Changing a nanobody against a tyrosine phosphatase domain protein

The target is the tyrosine specific protein phosphatases domain-containing protein from Nitrospirota bacterium.

Target sequence: MHPINEFLAVGNAQDAAKPAQFITVVLNVAAENEVAPPAGRAYTWIPFKEFAEADPVQLDEAVEWLEQREKGNRLIVCCRAGMGRSVSVAIAYLCLVKAMLYEEAVKLVSARRPGATPLPNLEATICFVKTLRDKRNGKT

Starting nanobody, numbered sequentially along the chain: QVQLVESGGGLVRTGGSLRLSCAASGSTSSIFSWKWYRQAPGLQREWIATIYNDGTANYASSVEGRFTGSRENEETVYLYLNNLEPEDTAVYYCEVILRETLDLYWGQGTQVTVSS

Nothing here is measured: every structure and every effect on binding is a model's prediction.

Mutant 1. F32R in CDR1, Y52W in CDR2 and E100G in CDR3 enter together. The starting binder has no reliable placement on the target, so the old residues have no assignable partners. With these changes, the binder may well bind less avidly, according to the prediction. Its placement is still uncertain, so contacts cannot explain the loss or single out one change. The starting design remains the current lead.

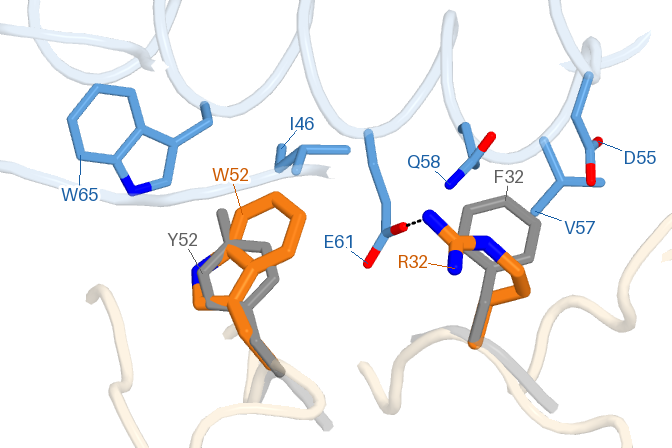
F32R and Y52W near target D55, V57, Q58 and E61, with the old binder overlaid on the new pose, old side chains gray, new ones orange and target residues blue. The close-ups each come from a single predicted structure, whose polar contacts are dashed; the discussion ignores those that don't recur across predictions.

Mutant 2. I97Q swaps a hydrophobic CDR3 residue, also without assignable partners, for a polar amide. Introduced into the current lead, it produces a predicted loss in binding. Neither version settles into a dependable pose, which leaves the cause open, and I97 stays.

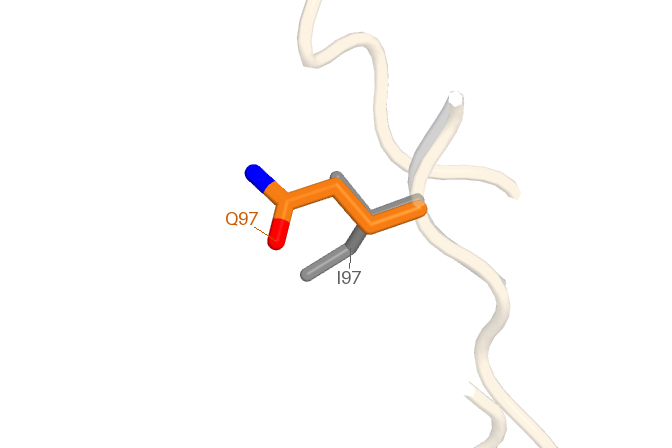
I97Q, with the old binder overlaid on the new pose and no target residue near enough to draw.

Mutant 3. L102Y puts an aromatic ring in place of a CDR3 leucine whose contacts are likewise unknown. The predicted direction for binding is sharply upward. The binder now takes a defined pose, with Y102 against target P56, V57 and F128. A broad ring probably covers this hydrophobic patch better than leucine and helps anchor the loop. L102Y is carried forward.

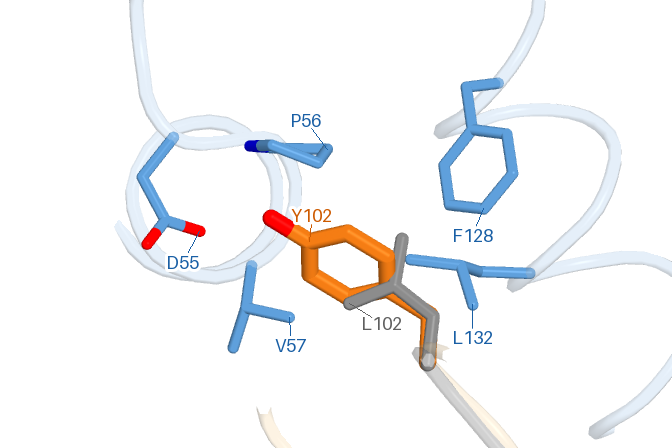
L102Y near target D55, P56, V57, F128 and L132, with the old binder overlaid on the new pose.

Mutant 4. Y52N shortens a CDR2 tyrosine that rests against target E61 and hydrogen-bonds to it. With Y52N, the binder is expected to bind much as before. Asparagine only grazes target E61, which also loses a hydrogen bond from binder T50 but gains one from binder N58. That exchange may offset some of the lost contact. The lead keeps Y52.

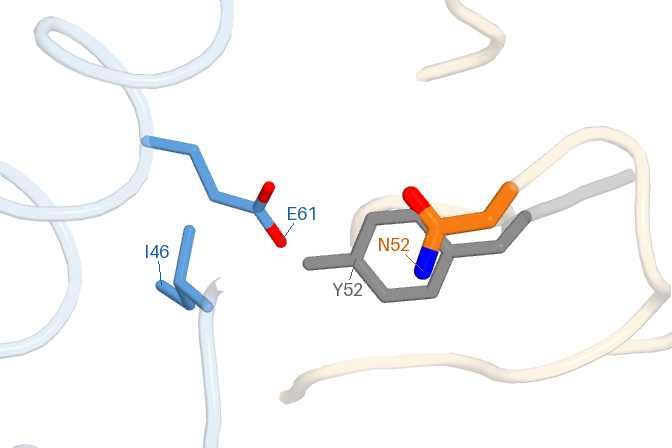
Y52N beside target I46 and E61.

Mutant 5. T56R lengthens a CDR2 residue that makes no lasting contact with the target. In the current lead, it produces a computed gain in binding. Arginine lies against target W45 and hydrogen-bonds to its backbone, while binder N58 gains a hydrogen bond to target E61. The longer side chain seems to reach a strand that threonine cannot. T56R joins the lead.

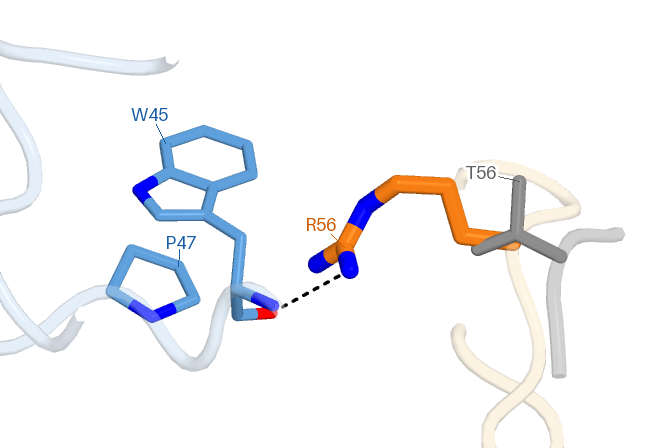
T56R beside target W45 and P47.

Mutant 6. Y52W, now on its own, replaces the tyrosine that touches and hydrogen-bonds to target E61. Predicted binding moves in neither direction. Tryptophan gives up that bond but spreads over target V57, Q58 and E61. Binder K35 switches its salt bridge from target D60 to E61, and binder W47 and R56 gain contact with target E61 and P47, respectively. Binder N58, however, loses its packing against target T44 and its bond to E61. Gains and losses apparently cancel, and the change is set aside.

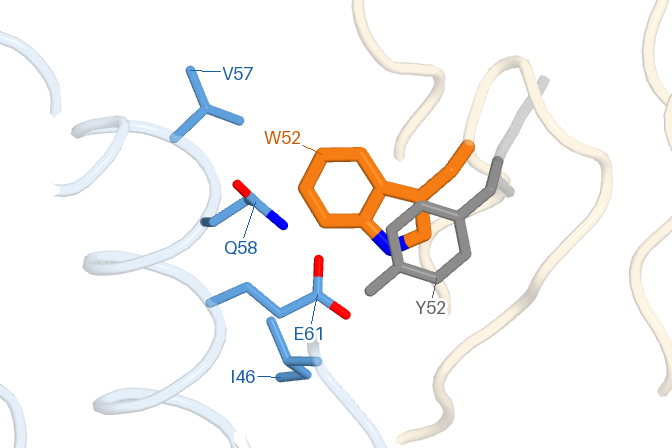
Y52W among target I46, V57, Q58 and E61.

Mutant 7. K35W replaces a CDR1 lysine that forms a salt bridge with target D60 but sits near the like charge of target R136. With K35W, the binder is predicted to bind far less avidly. It no longer has a reliable pose. Any relief of repulsion is probably outweighed by losing the salt bridge and forcing a bulky ring beside acidic residues. K35 stays.

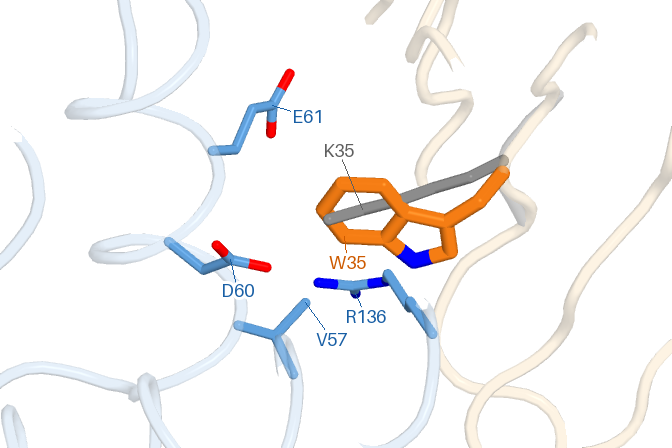
K35W near target V57, D60, E61 and R136, with the mutant overlaid on the earlier design's pose.

Mutant 8. F32Y, S33T and Y52W arrive together. In CDR1, F32 rests on target V57 and S33 just brushes it, while Y52 in CDR2 bonds to target E61. Introduced into the current lead, the trio produces a predicted gain in binding. Y32 keeps the contact with target V57 and adds packing and a hydrogen bond to D55. T33 still only brushes target V57, and W52 covers V57, Q58 and E61. Binder K35 again switches to target E61, and binder R56 gains target P47 but loses its backbone bond to W45. Since Y52W alone is neutral, the new hydroxyl of Y32 is a plausible contributor, though this mutant does not isolate it. All three changes are carried forward.

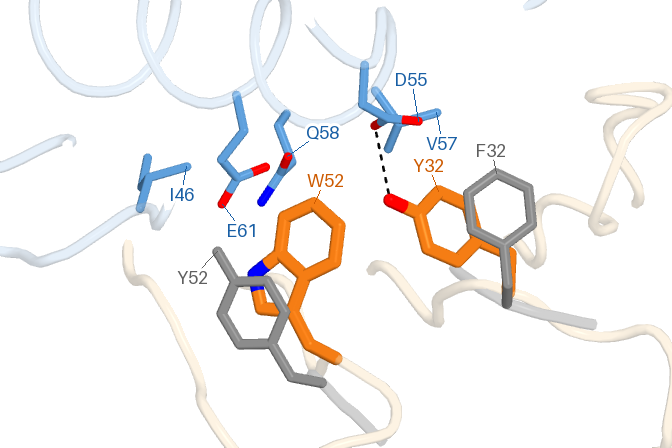
Y52W and F32Y with target I46, D55, V57, Q58 and E61.

Mutant 9. L104Y enlarges a CDR3 leucine lying against target K135 and R136. The computed direction for binding is downward. Tyrosine hydrogen-bonds to the backbone of both residues but packs only against K135. The leucine's nonpolar fit may be worth more than bonds to groups that water could also satisfy. L104 stays.

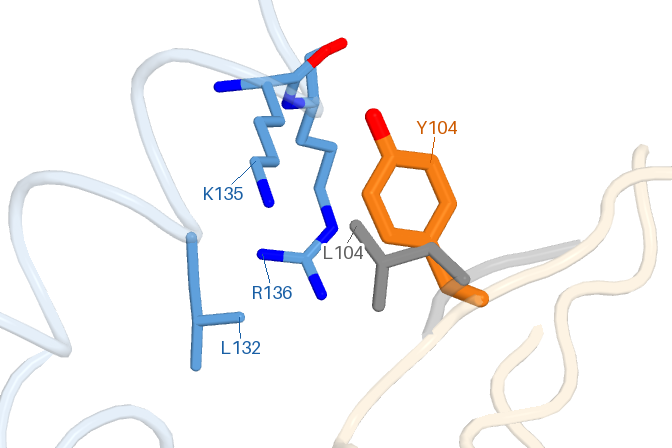
L104Y beside target L132, K135 and R136.

Mutant 10. R56M removes the charge from the CDR2 residue that lies across target W45 and P47. With R56M, the modelled binder may well hold the target less tightly. Methionine keeps only the W45 contact, and binder L104 loses touch with target R136. A long side chain alone seems insufficient, so arginine's extra reach or polar tip probably matters. R56 is retained.

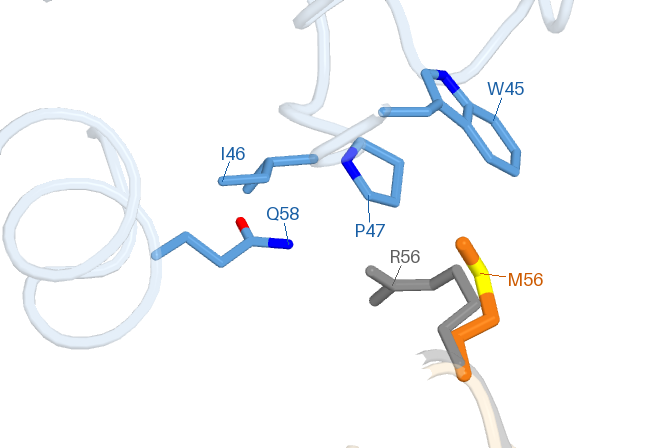
R56M near target W45, I46, P47 and Q58.

Mutant 11. Y102G removes the CDR3 ring that covers target P56, V57 and F128 and, in this lead, hydrogen-bonds to D55. The change produces a large loss in predicted binding. Glycine scarcely reaches target F128 and L132. Binder K35 gains salt bridges to target D60 and E64, but binder W47, R56 and S61 each lose a contact. The new charge pairs apparently cannot replace the aromatic anchor, and glycine may also loosen the loop. Y102 stays.

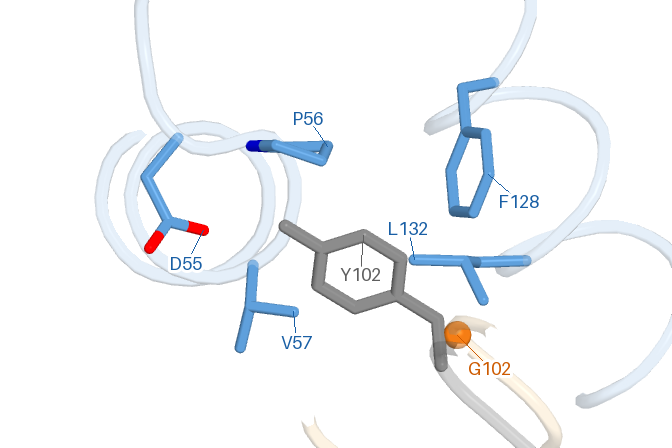
Y102G with target D55, P56, V57, F128 and L132.

Mutant 12. N58Y replaces a CDR2 asparagine that hydrogen-bonds to target T44 and touches E61. Predicted binding stays about level. Tyrosine lies against target T44, W45, I46 and E61 and bonds to the W45 backbone. Meanwhile, binder W47 and W52 lose contact with target E61, and binder R56 with target W45. The ring seems to gain its contacts at its neighbors' expense, and the lead keeps N58.

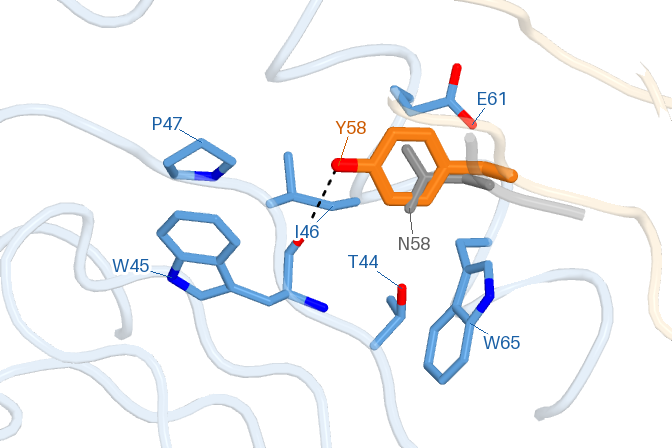
N58Y among target T44, W45, I46, P47, E61 and W65.

Mutant 13. N58G strips away the same side chain, which links target T44 and E61. With N58G, the binder is expected to bind much less avidly. Glycine makes no persistent contact, and binder Y102 loses its bond to target D55, although binder K35 and R56 regain links to target D60 and the W45 backbone. Since asparagine and tyrosine both serve, this position probably needs a side chain to fill the space or steady the backbone. The change is dropped.

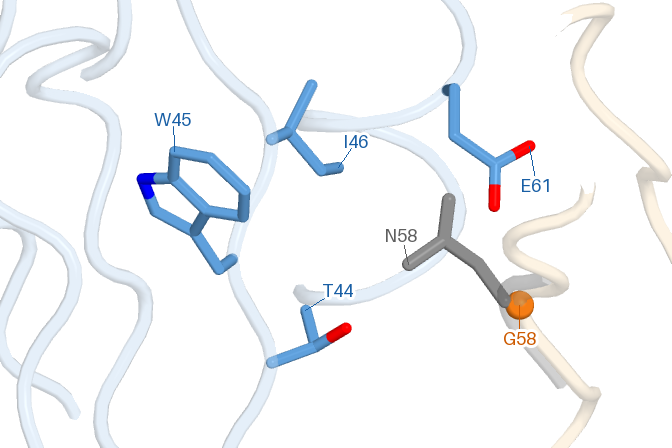
N58G near target T44, W45, I46 and E61.

Mutant 14. E95W replaces the CDR3 glutamate that forms a salt bridge with target R136. Introduced into the current lead, it produces essentially no net change in computed binding. Tryptophan lies against that arginine, and binder T33 and I97 gain packing with target V57 and L132, respectively, while binder Y102 loses its bond to target D55. Aromatic rings can pair favorably with arginine, which may compensate for the salt bridge. E95 stays.

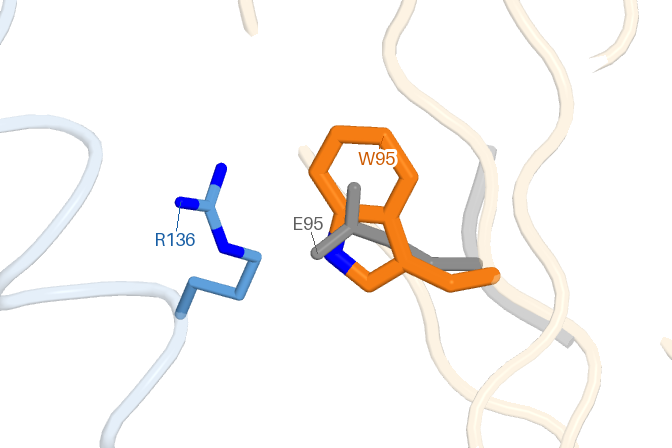
E95W beside target R136.

Mutant 15. I97F enlarges a CDR3 isoleucine that touches target V57. The predicted direction for binding is steeply downward. Phenylalanine reaches target V57, F128 and L132, and binder K35 and R99 gain salt bridges. However, binder Y102 loses its hold on target D55, P56 and V57. The new ring probably competes for the same patch and displaces a more valuable neighbor. I97 is retained.

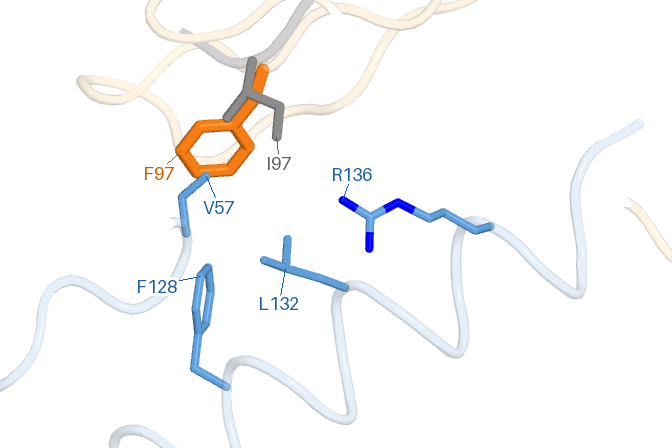
I97F among target V57, F128, L132 and R136.

Mutant 16. Y32S shrinks the CDR1 tyrosine that rests on target D55 and V57 and hydrogen-bonds to D55. With Y32S, the binder is predicted to bind less avidly. Serine makes no stable contact, although binder T33 settles against target V57. A hydroxyl seems of little use here without the ring that positions it and supplies packing. Y32 stays.

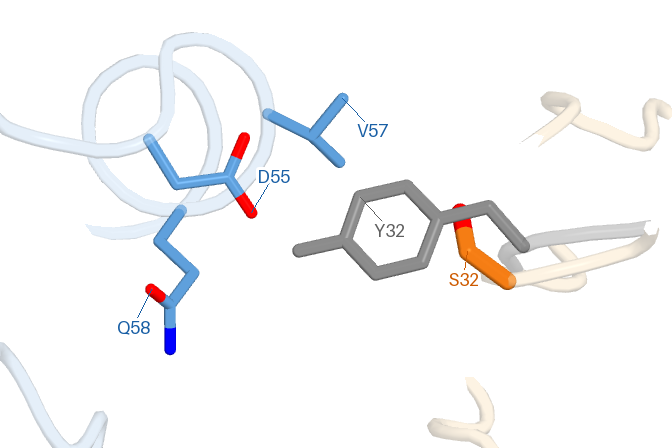
Y32S near target D55, V57 and Q58.

The best design overall is mutant 8, which carries F32Y, S33T, Y52W, T56R and L102Y. It has a confidently modelled interface and is predicted to bind far better than the start.

Final sequence: QVQLVESGGGLVRTGGSLRLSCAASGSTSSIYTWKWYRQAPGLQREWIATIWNDGRANYASSVEGRFTGSRENEETVYLYLNNLEPEDTAVYYCEVILRETYDLYWGQGTQVTVSS

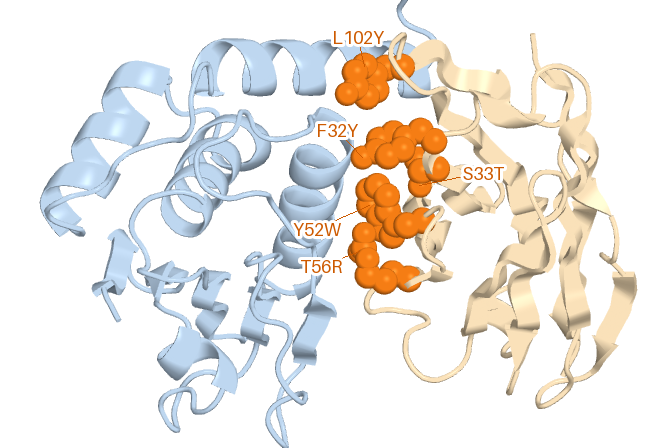
The whole final complex, with the target pale blue, the binder pale orange and the side chains that differ from the start as orange spheres.

Above all, the predictions favor tyrosine at binder position 102, covering target P56, V57 and F128, with a compact hydrophobic residue at 97 to leave it room. They also favor tyrosine at binder position 32 against target D55 and V57, and arginine at 56 reaching target W45 and P47. Binder position 58 needs a side chain, with asparagine and tyrosine about equal, while 52 tolerates tyrosine, asparagine or tryptophan.

Around the target's charged residues, the favored design pairs binder K35 and T50 with target E61, and sets binder L104 against target K135 and R136. Either glutamate or tryptophan at binder position 95 suits that arginine. The framework makes contacts too, though no mutant tests them: binder W47 lies along the target helix from E61 to Q68, binder Y37 and W106 meet target R136, and binder E64 pairs with target R69.

The predictions most strongly disfavor glycine at binder positions 58 and 102, tryptophan at 35 and phenylalanine at 97, followed by serine at 32, methionine at 56 and tyrosine at 104. They favor added bulk where it reaches new target surface and leaves the existing anchors in place.